# Shaping a minibinder against an Acinetobacter DUF559 protein

The target is a DUF559 domain-containing protein from Acinetobacter, and the sequence used here may be one domain of it. Its binding site centers on an exposed β-strand, flanked by loops and a helical surface.

Target sequence: MNICIGGDLDGRVIVLDKPCFNAKKVNKTKAENYIKQMYVIHGDVYYFWRDAELKLLEVTQRIEILLAKTKRKSI

Starting binder, 90 residues: ISFDPLVMMVQKVMARAMRGARGATARQSLRLFKPGLVEEIARLEAGPDGGSQDTREAIAFFRRMIPMPLSELDRVLVERMGVVVRDPPQ

The binder pairs its own strand with the target's through backbone hydrogen bonds to target Met38 and Val40, and lays its first helix across their side chains. The structures are modeled, so every effect on binding is a prediction, not a measurement. Each design is built on and compared with the reference, the best design so far, which is initially the starting binder.

## The paired strands and their surroundings

Design 1 is A15I+R22H+V83W. Binder Ala15, in the first helix, grazes target Met38, Val45 and Tyr47; binder loop residue Arg22 brushes target His42 and Asp44; and binder strand residue Val83 rests on target Met38. The result is a large predicted loss. No reliable pose emerges, so contacts cannot explain it, though the added bulk may crowd the interface.

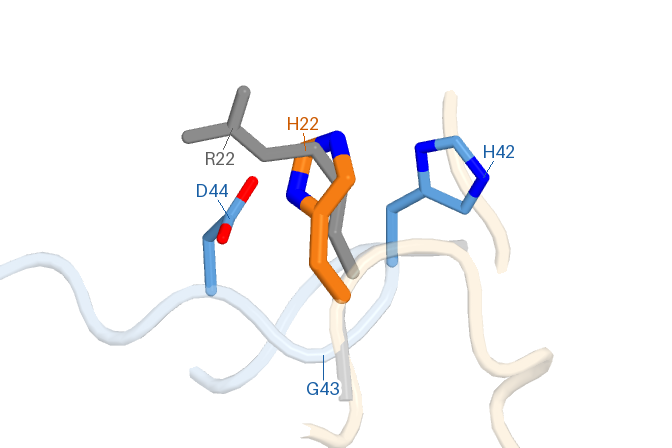
R22H is shown near target His42, Gly43 and Asp44, with the old side chain gray, the new one orange and target residues blue. The close-ups each come from a single predicted structure, whose polar contacts are dashed; a bond that most other predictions lack is treated as absent in the text.

Design 2 makes the strand changes V84L+R86K. Binder Val84 touches target Tyr39, and both old residues supply backbone pairing. Predicted binding is improved, and this becomes the reference. The pairing persists, while binder Leu84 also reaches target Gln37 and Leu56, and binder Lys86 lies against target Tyr39 and Ile41. Broader packing probably helps, though neither change is tested alone.

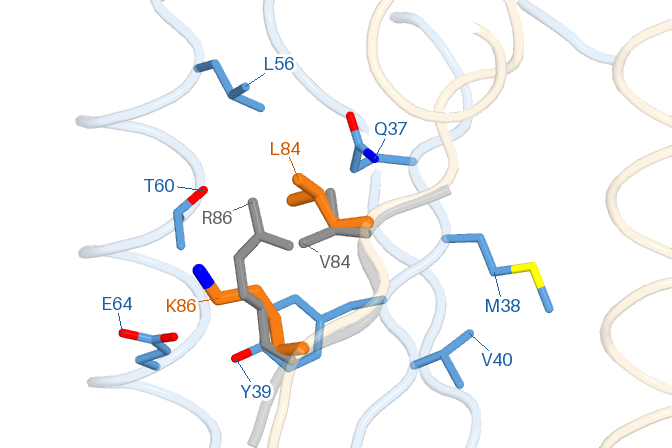
V84L+R86K is shown with target Gln37, Tyr39, Val40 and Leu56.

Design 3, G82H+P88R, alters the loops flanking the binder's strand. Its Gly82 hydrogen-bonds through the backbone to target Gln37 and Met38, and its Pro88 leans on target His42. Computed binding goes down sharply. The binder docks differently: its His82 meets target Met38 and Val40 without those bonds, and its Arg88 only skims target His42. Histidine may disfavor the backbone shape that starts the pairing.

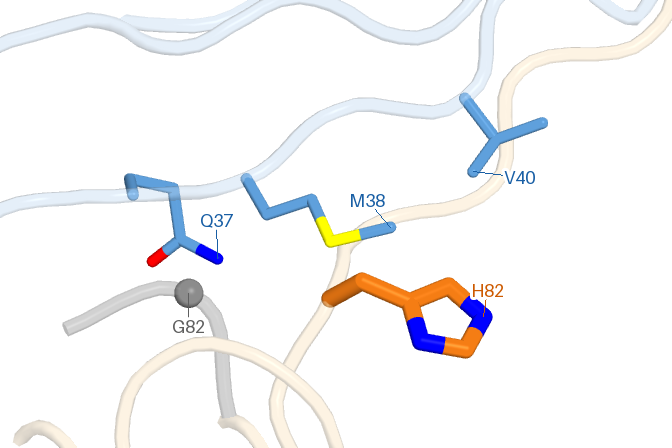
G82H is shown near target Gln37, Met38 and Val40, with the old binder laid onto the new pose.

## The first helix and the neighboring strand

Design 4 is D4I+Q11Y. Binder Asp4 grazes target Pro19, while binder Gln11 touches target Met38 and hydrogen-bonds to the backbone of target Lys36. Predicted binding is greatly reduced. Binder Ile4 now sits against target Pro19, and binder Tyr11 keeps the bond while adding packing with target Lys36 and Tyr47. With contacts elsewhere both gained and lost, the cause is unclear.

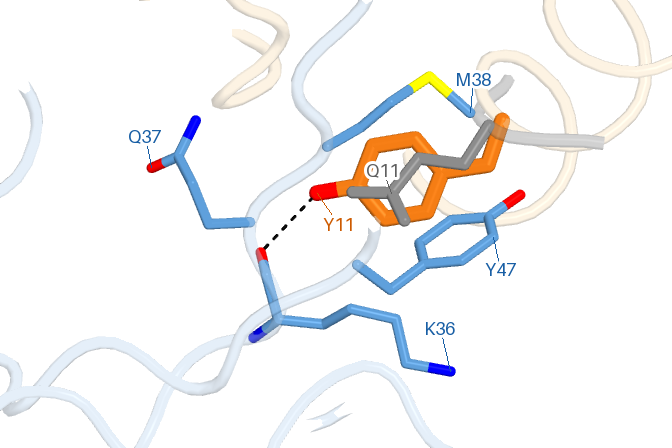
Q11Y is shown with target Lys36, Gln37, Met38 and Tyr47.

Design 5 is M14E+S29D. Binder Met14 covers target Met38, and binder Ser29, in the second helix, just reaches target Val40. A large predicted loss follows, and the binder cannot be placed with confidence. Two carboxylates beside a hydrophobic patch are plausibly costly, since charged groups resist shedding water.

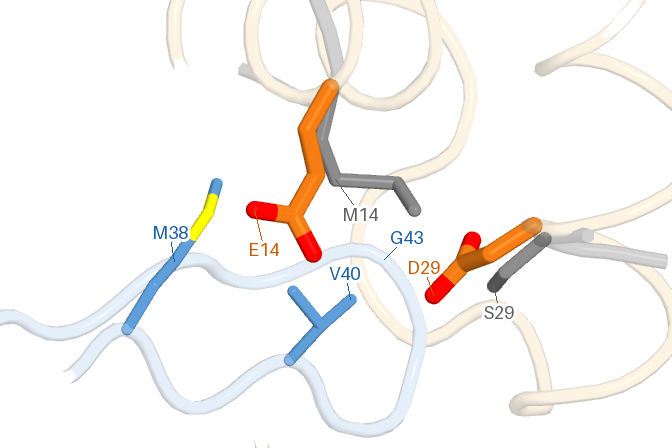
M14E+S29D is shown near target Met38, Val40 and Gly43, with the variant laid onto the earlier design's pose.

Design 6 is V83I+L84V. Binder Val83 contacts target Met38, and binder Leu84 contacts target Gln37, Tyr39 and Leu56. Predicted binding is essentially unchanged, so design 2 remains the reference. The new side chains keep all those partners except target Gln37, suggesting that modest aliphatic residues can substitute for each other here.

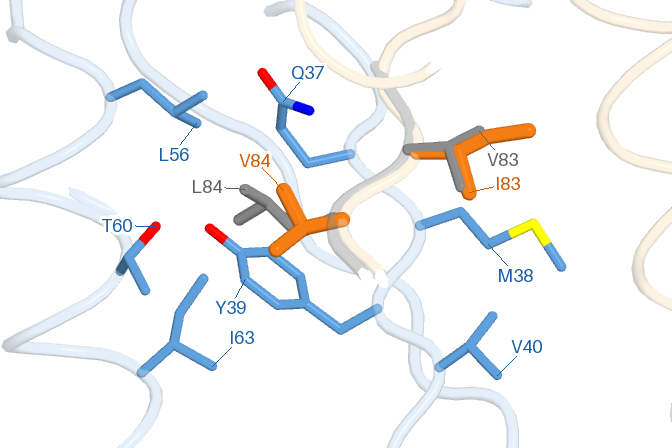
V83I+L84V is shown with target Gln37, Met38, Tyr39 and Leu56.

Design 7 is M8V+P89M. Binder Met8 spans target loop residues Asp17, Lys18 and Pro19, while Pro89, in the binder's tail, brushes target Glu64. Computed binding goes down. Binder Val8 reaches only target Pro19, and binder Met89 stays marginal. Valine is probably too short to cover the loop.

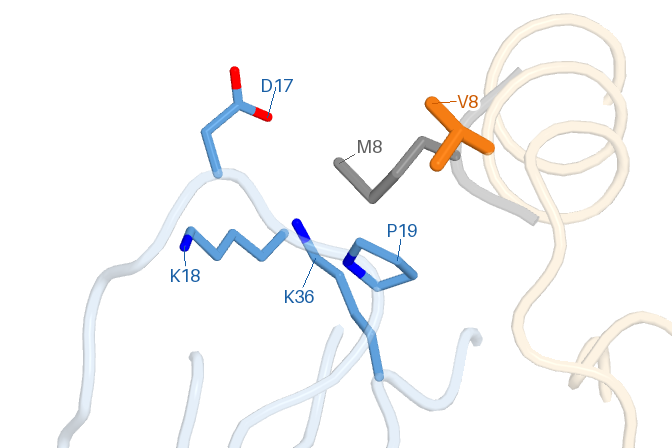
M8V is shown with target Asp17, Lys18 and Pro19.

Design 8 combines F3M+L84V+P88R. Binder Phe3 touches target Cys20, binder Leu84 meets target Gln37, Tyr39 and Leu56, and binder Pro88 rests on target His42. A predicted gain makes this the reference. Binder Met3 has no stable contact, and binder Val84 retains target Tyr39 and Leu56. Binder Arg88 lies against target Ile41 and His42 and forms a backbone hydrogen bond to the latter, despite the like charge of target Lys71 nearby. A better-seated tail may contribute, but the changes are not separated.

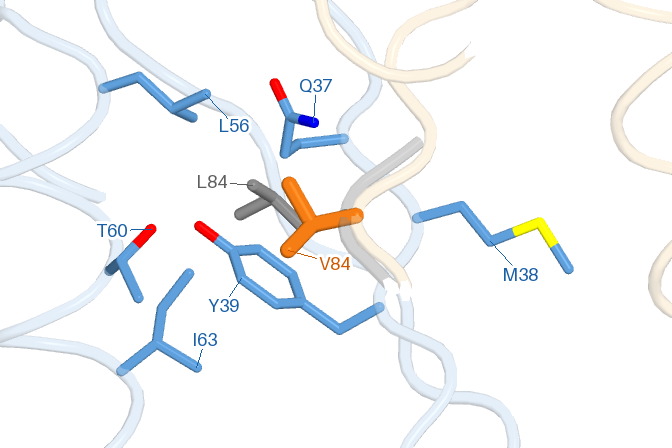
L84V is shown with target Gln37, Met38, Tyr39 and Leu56.

Design 9 is Q11Y+R22L. Binder Gln11 engages target Lys36 and Met38, and binder Arg22 skims the target loop around His42. Predicted binding is strongly reduced. Binder Tyr11 again adds packing with target Lys36 and Tyr47, while binder Leu22 stays peripheral. Both tyrosine designs lose the contact between binder Lys86 and target Ile41, hinting that the ring disturbs the wider fit, although neither isolates it.

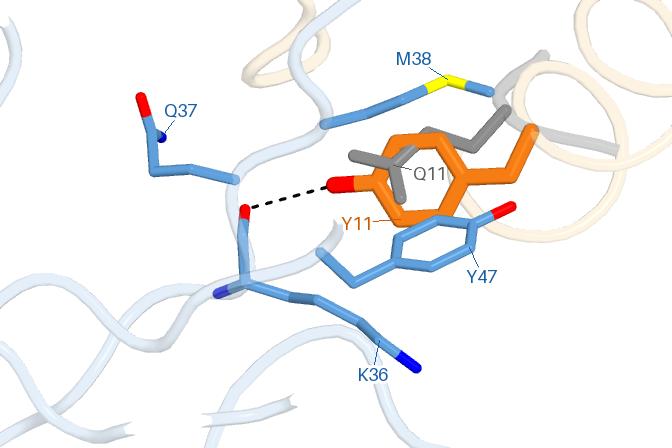
Q11Y is shown beside target Lys36, Gln37, Met38 and Tyr47.

Design 10 is D4I+A24G. In this reference binder Asp4 rests on target Pro19, and binder loop residue Ala24 grazes target His42 and Gly43. The outcome is a predicted loss, which the unchanged contacts do not explain. An exposed isoleucine or a more flexible loop could be responsible.

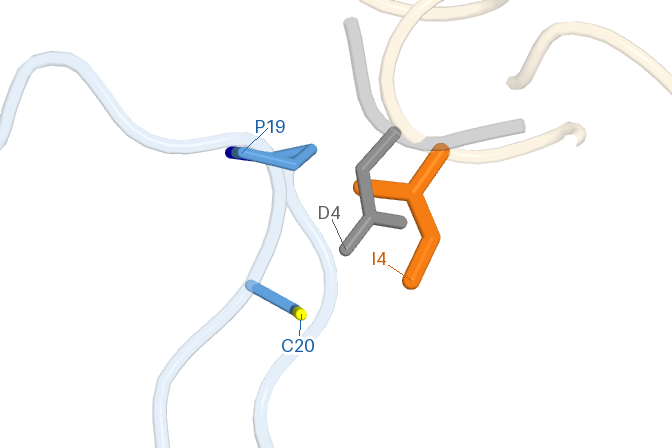
D4I is shown with target Pro19 and Cys20.

## Along the strand and into its flanking loops

Design 11 is M8R+K86A. Binder Met8 covers target Asp17 through Pro19; binder Lys86 touches target Ile41 and Thr60 and forms a salt bridge with target Glu64. Computed binding goes down steeply. Binder Arg8 trades its packing for a salt bridge with target Asp17, and binder Ala86 keeps only its backbone bond. The new charge pair apparently cannot offset the packing lost at both positions.

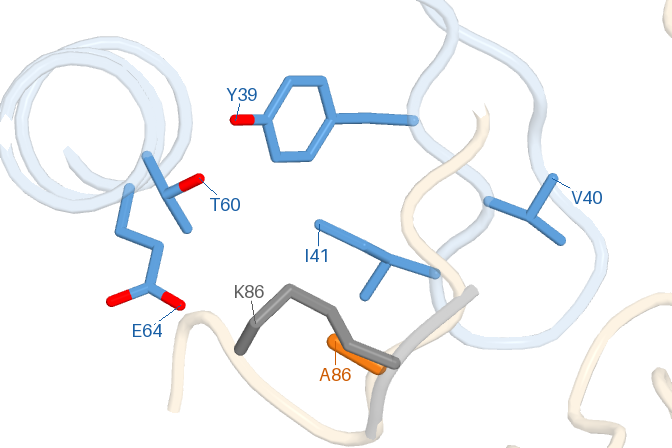
K86A is shown with target Val40, Ile41, Thr60 and Glu64.

Design 12 is I1S+G82N. Binder Ile1 has no lasting target contact, and binder Gly82 makes backbone bonds to target Gln37 and Met38. Computed binding goes up, and this design becomes the reference. Binder Asn82 preserves both bonds and adds packing against target Ile35 and Gln37, while binder Pro89 settles against target Glu64. Asparagine readily adopts backbone shapes typical of glycine, which may explain its fit, though a contribution from the noncontacting binder Ser1 cannot be excluded.

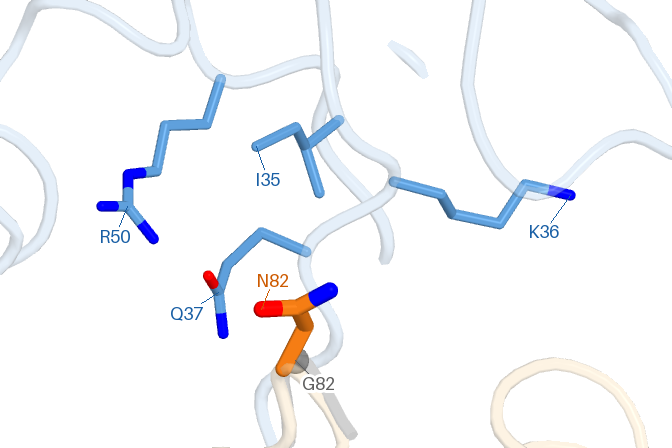
G82N is shown with target Ile35, Lys36, Gln37 and Arg50.

Design 13 is R22Q+V84W. Binder Arg22 brushes the target's His42 loop, while binder Val84 pairs with the target strand and nestles against target Tyr39 and Leu56. The predicted loss is large. With no dependable pose, one can only suspect that tryptophan overfills a space that accepts valine or leucine.

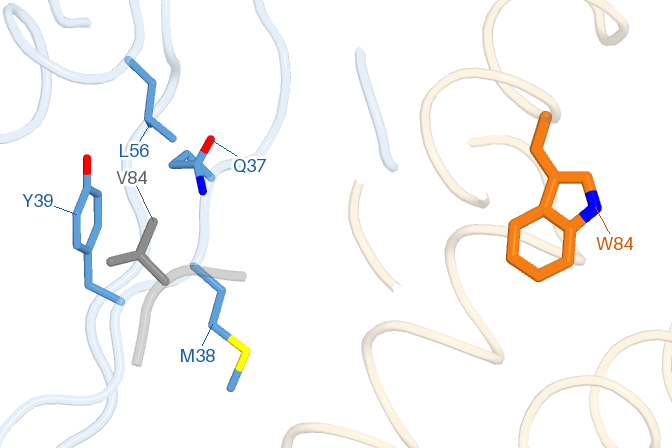
V84W is shown near target Gln37, Met38, Tyr39 and Leu56, with the variant laid onto the earlier design's pose.

Design 14 is N82T+K86I+R88P. Binder Asn82 engages target Ile35, Gln37 and Met38; binder Lys86 reaches target Ile41, Thr60 and Glu64; and binder Arg88 bonds to target His42. Predicted binding is much reduced. Binder Ile86 contacts target Tyr39 and Ile41, and binder Pro88 touches target His42, but binder Thr82 loses both its packing and the bond to target Met38. Threonine's β-branch may distort the entry to the strand.

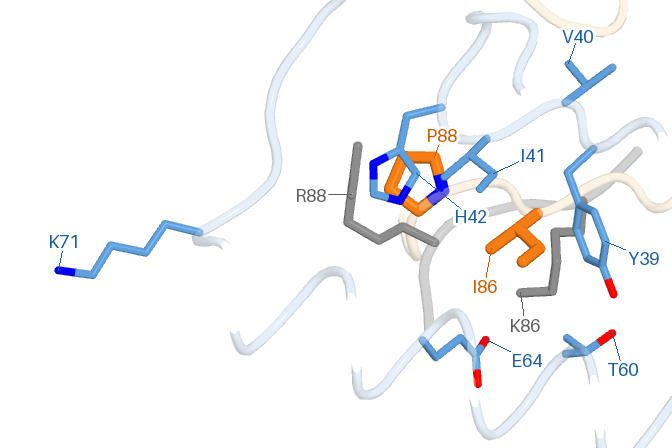
K86I+R88P is shown with target Tyr39, Ile41, His42 and Glu64.

Design 15 is R22N+V83W+K86L. Binder Arg22 skims the target's His42 loop, binder Val83 sits on target Met38, and binder Lys86 meets target Ile41, Thr60 and Glu64. Computed binding goes far down. Binder Asn22 stays peripheral, binder Trp83 spreads over target Met38 and Val40, and binder Leu86 touches target Tyr39, Ile41 and Glu64. Binder Asn82 loses packing with target Gln37, so the bulky tryptophan may be displacing its neighbor.

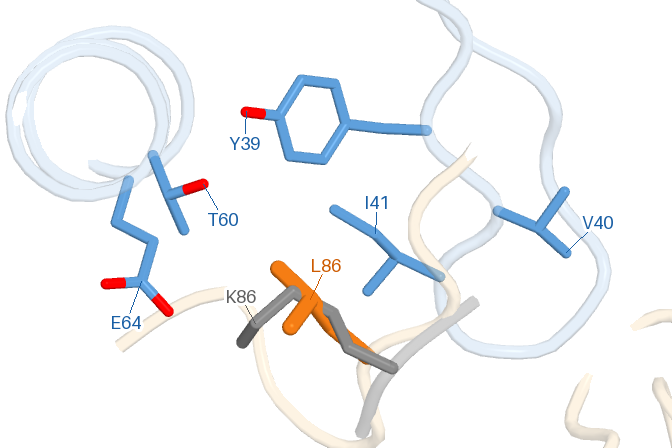
K86L is shown with target Tyr39, Ile41, Thr60 and Glu64.

Design 16, K86L+R88P, replaces the binder's salt-bridge partner for target Glu64 and the arginine bonded to target His42. Predicted binding is about unchanged, and the reference stays. Binder Leu86 lies against target Tyr39 and Ile41, while binder Pro88 contacts target Ile41 and His42 and keeps the backbone bond. The salt bridge thus seems dispensable when packing remains, which points suspicion at the other changes in designs 14 and 15.

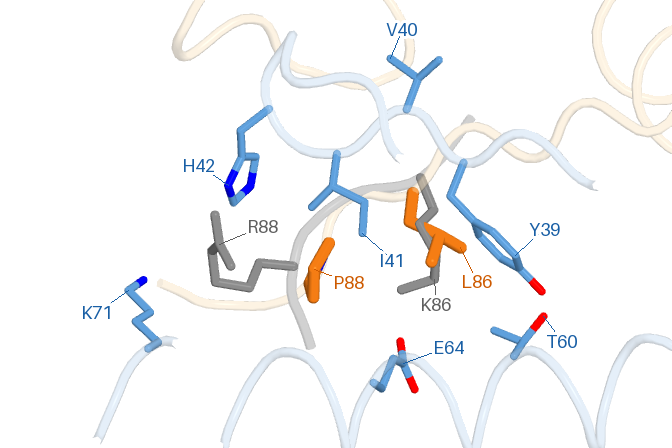
K86L+R88P is shown with target Tyr39, Ile41, His42, Glu64 and Lys71.

## The whole interface

Design 12 is the best overall, differing from the start by I1S+F3M+G82N+R86K+P88R. Its modeled interface is confident, and its predicted binding is greatly improved over the start.

Final sequence: SSMDPLVMMVQKVMARAMRGARGATARQSLRLFKPGLVEEIARLEAGPDGGSQDTREAIAFFRRMIPMPLSELDRVLVERMNVVVKDRPQ

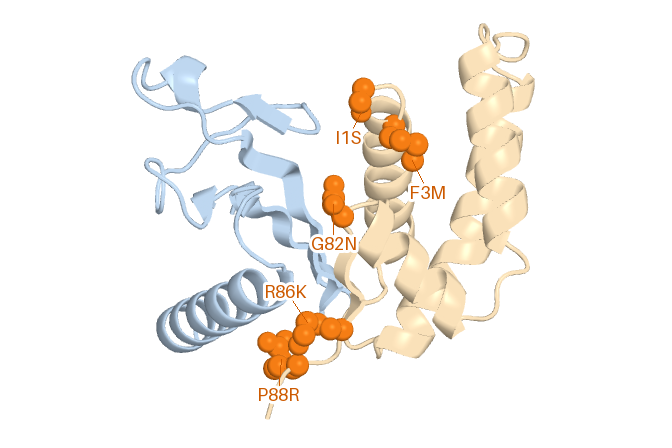
The final complex is shown with the target pale blue, the binder pale orange and side chains that differ from the start as orange spheres.

The predictions favor a binder whose positions 82, 84 and 86 keep their backbone bonds to target Met38 and Val40. On the binder, they favor asparagine at 82, valine or isoleucine at 83, valine or leucine at 84, and a side chain long enough to pack at 86, such as lysine or leucine. Arginine or proline can serve at 88, beside target His42. In the first helix, the best designs retain binder Met8 over the target's Pro19 loop, binder Gln11 beside target Lys36, and binder Met14 and Met18 on the hydrophobic surface around target Val40.

Although changes are tested only in combination, the predictions argue against tryptophan at binder positions 83 and 84, histidine or threonine at 82, and alanine at 86. In the first helix, they disfavor isoleucine at 4, valine or arginine at 8, tyrosine at 11 and an acidic residue at 14.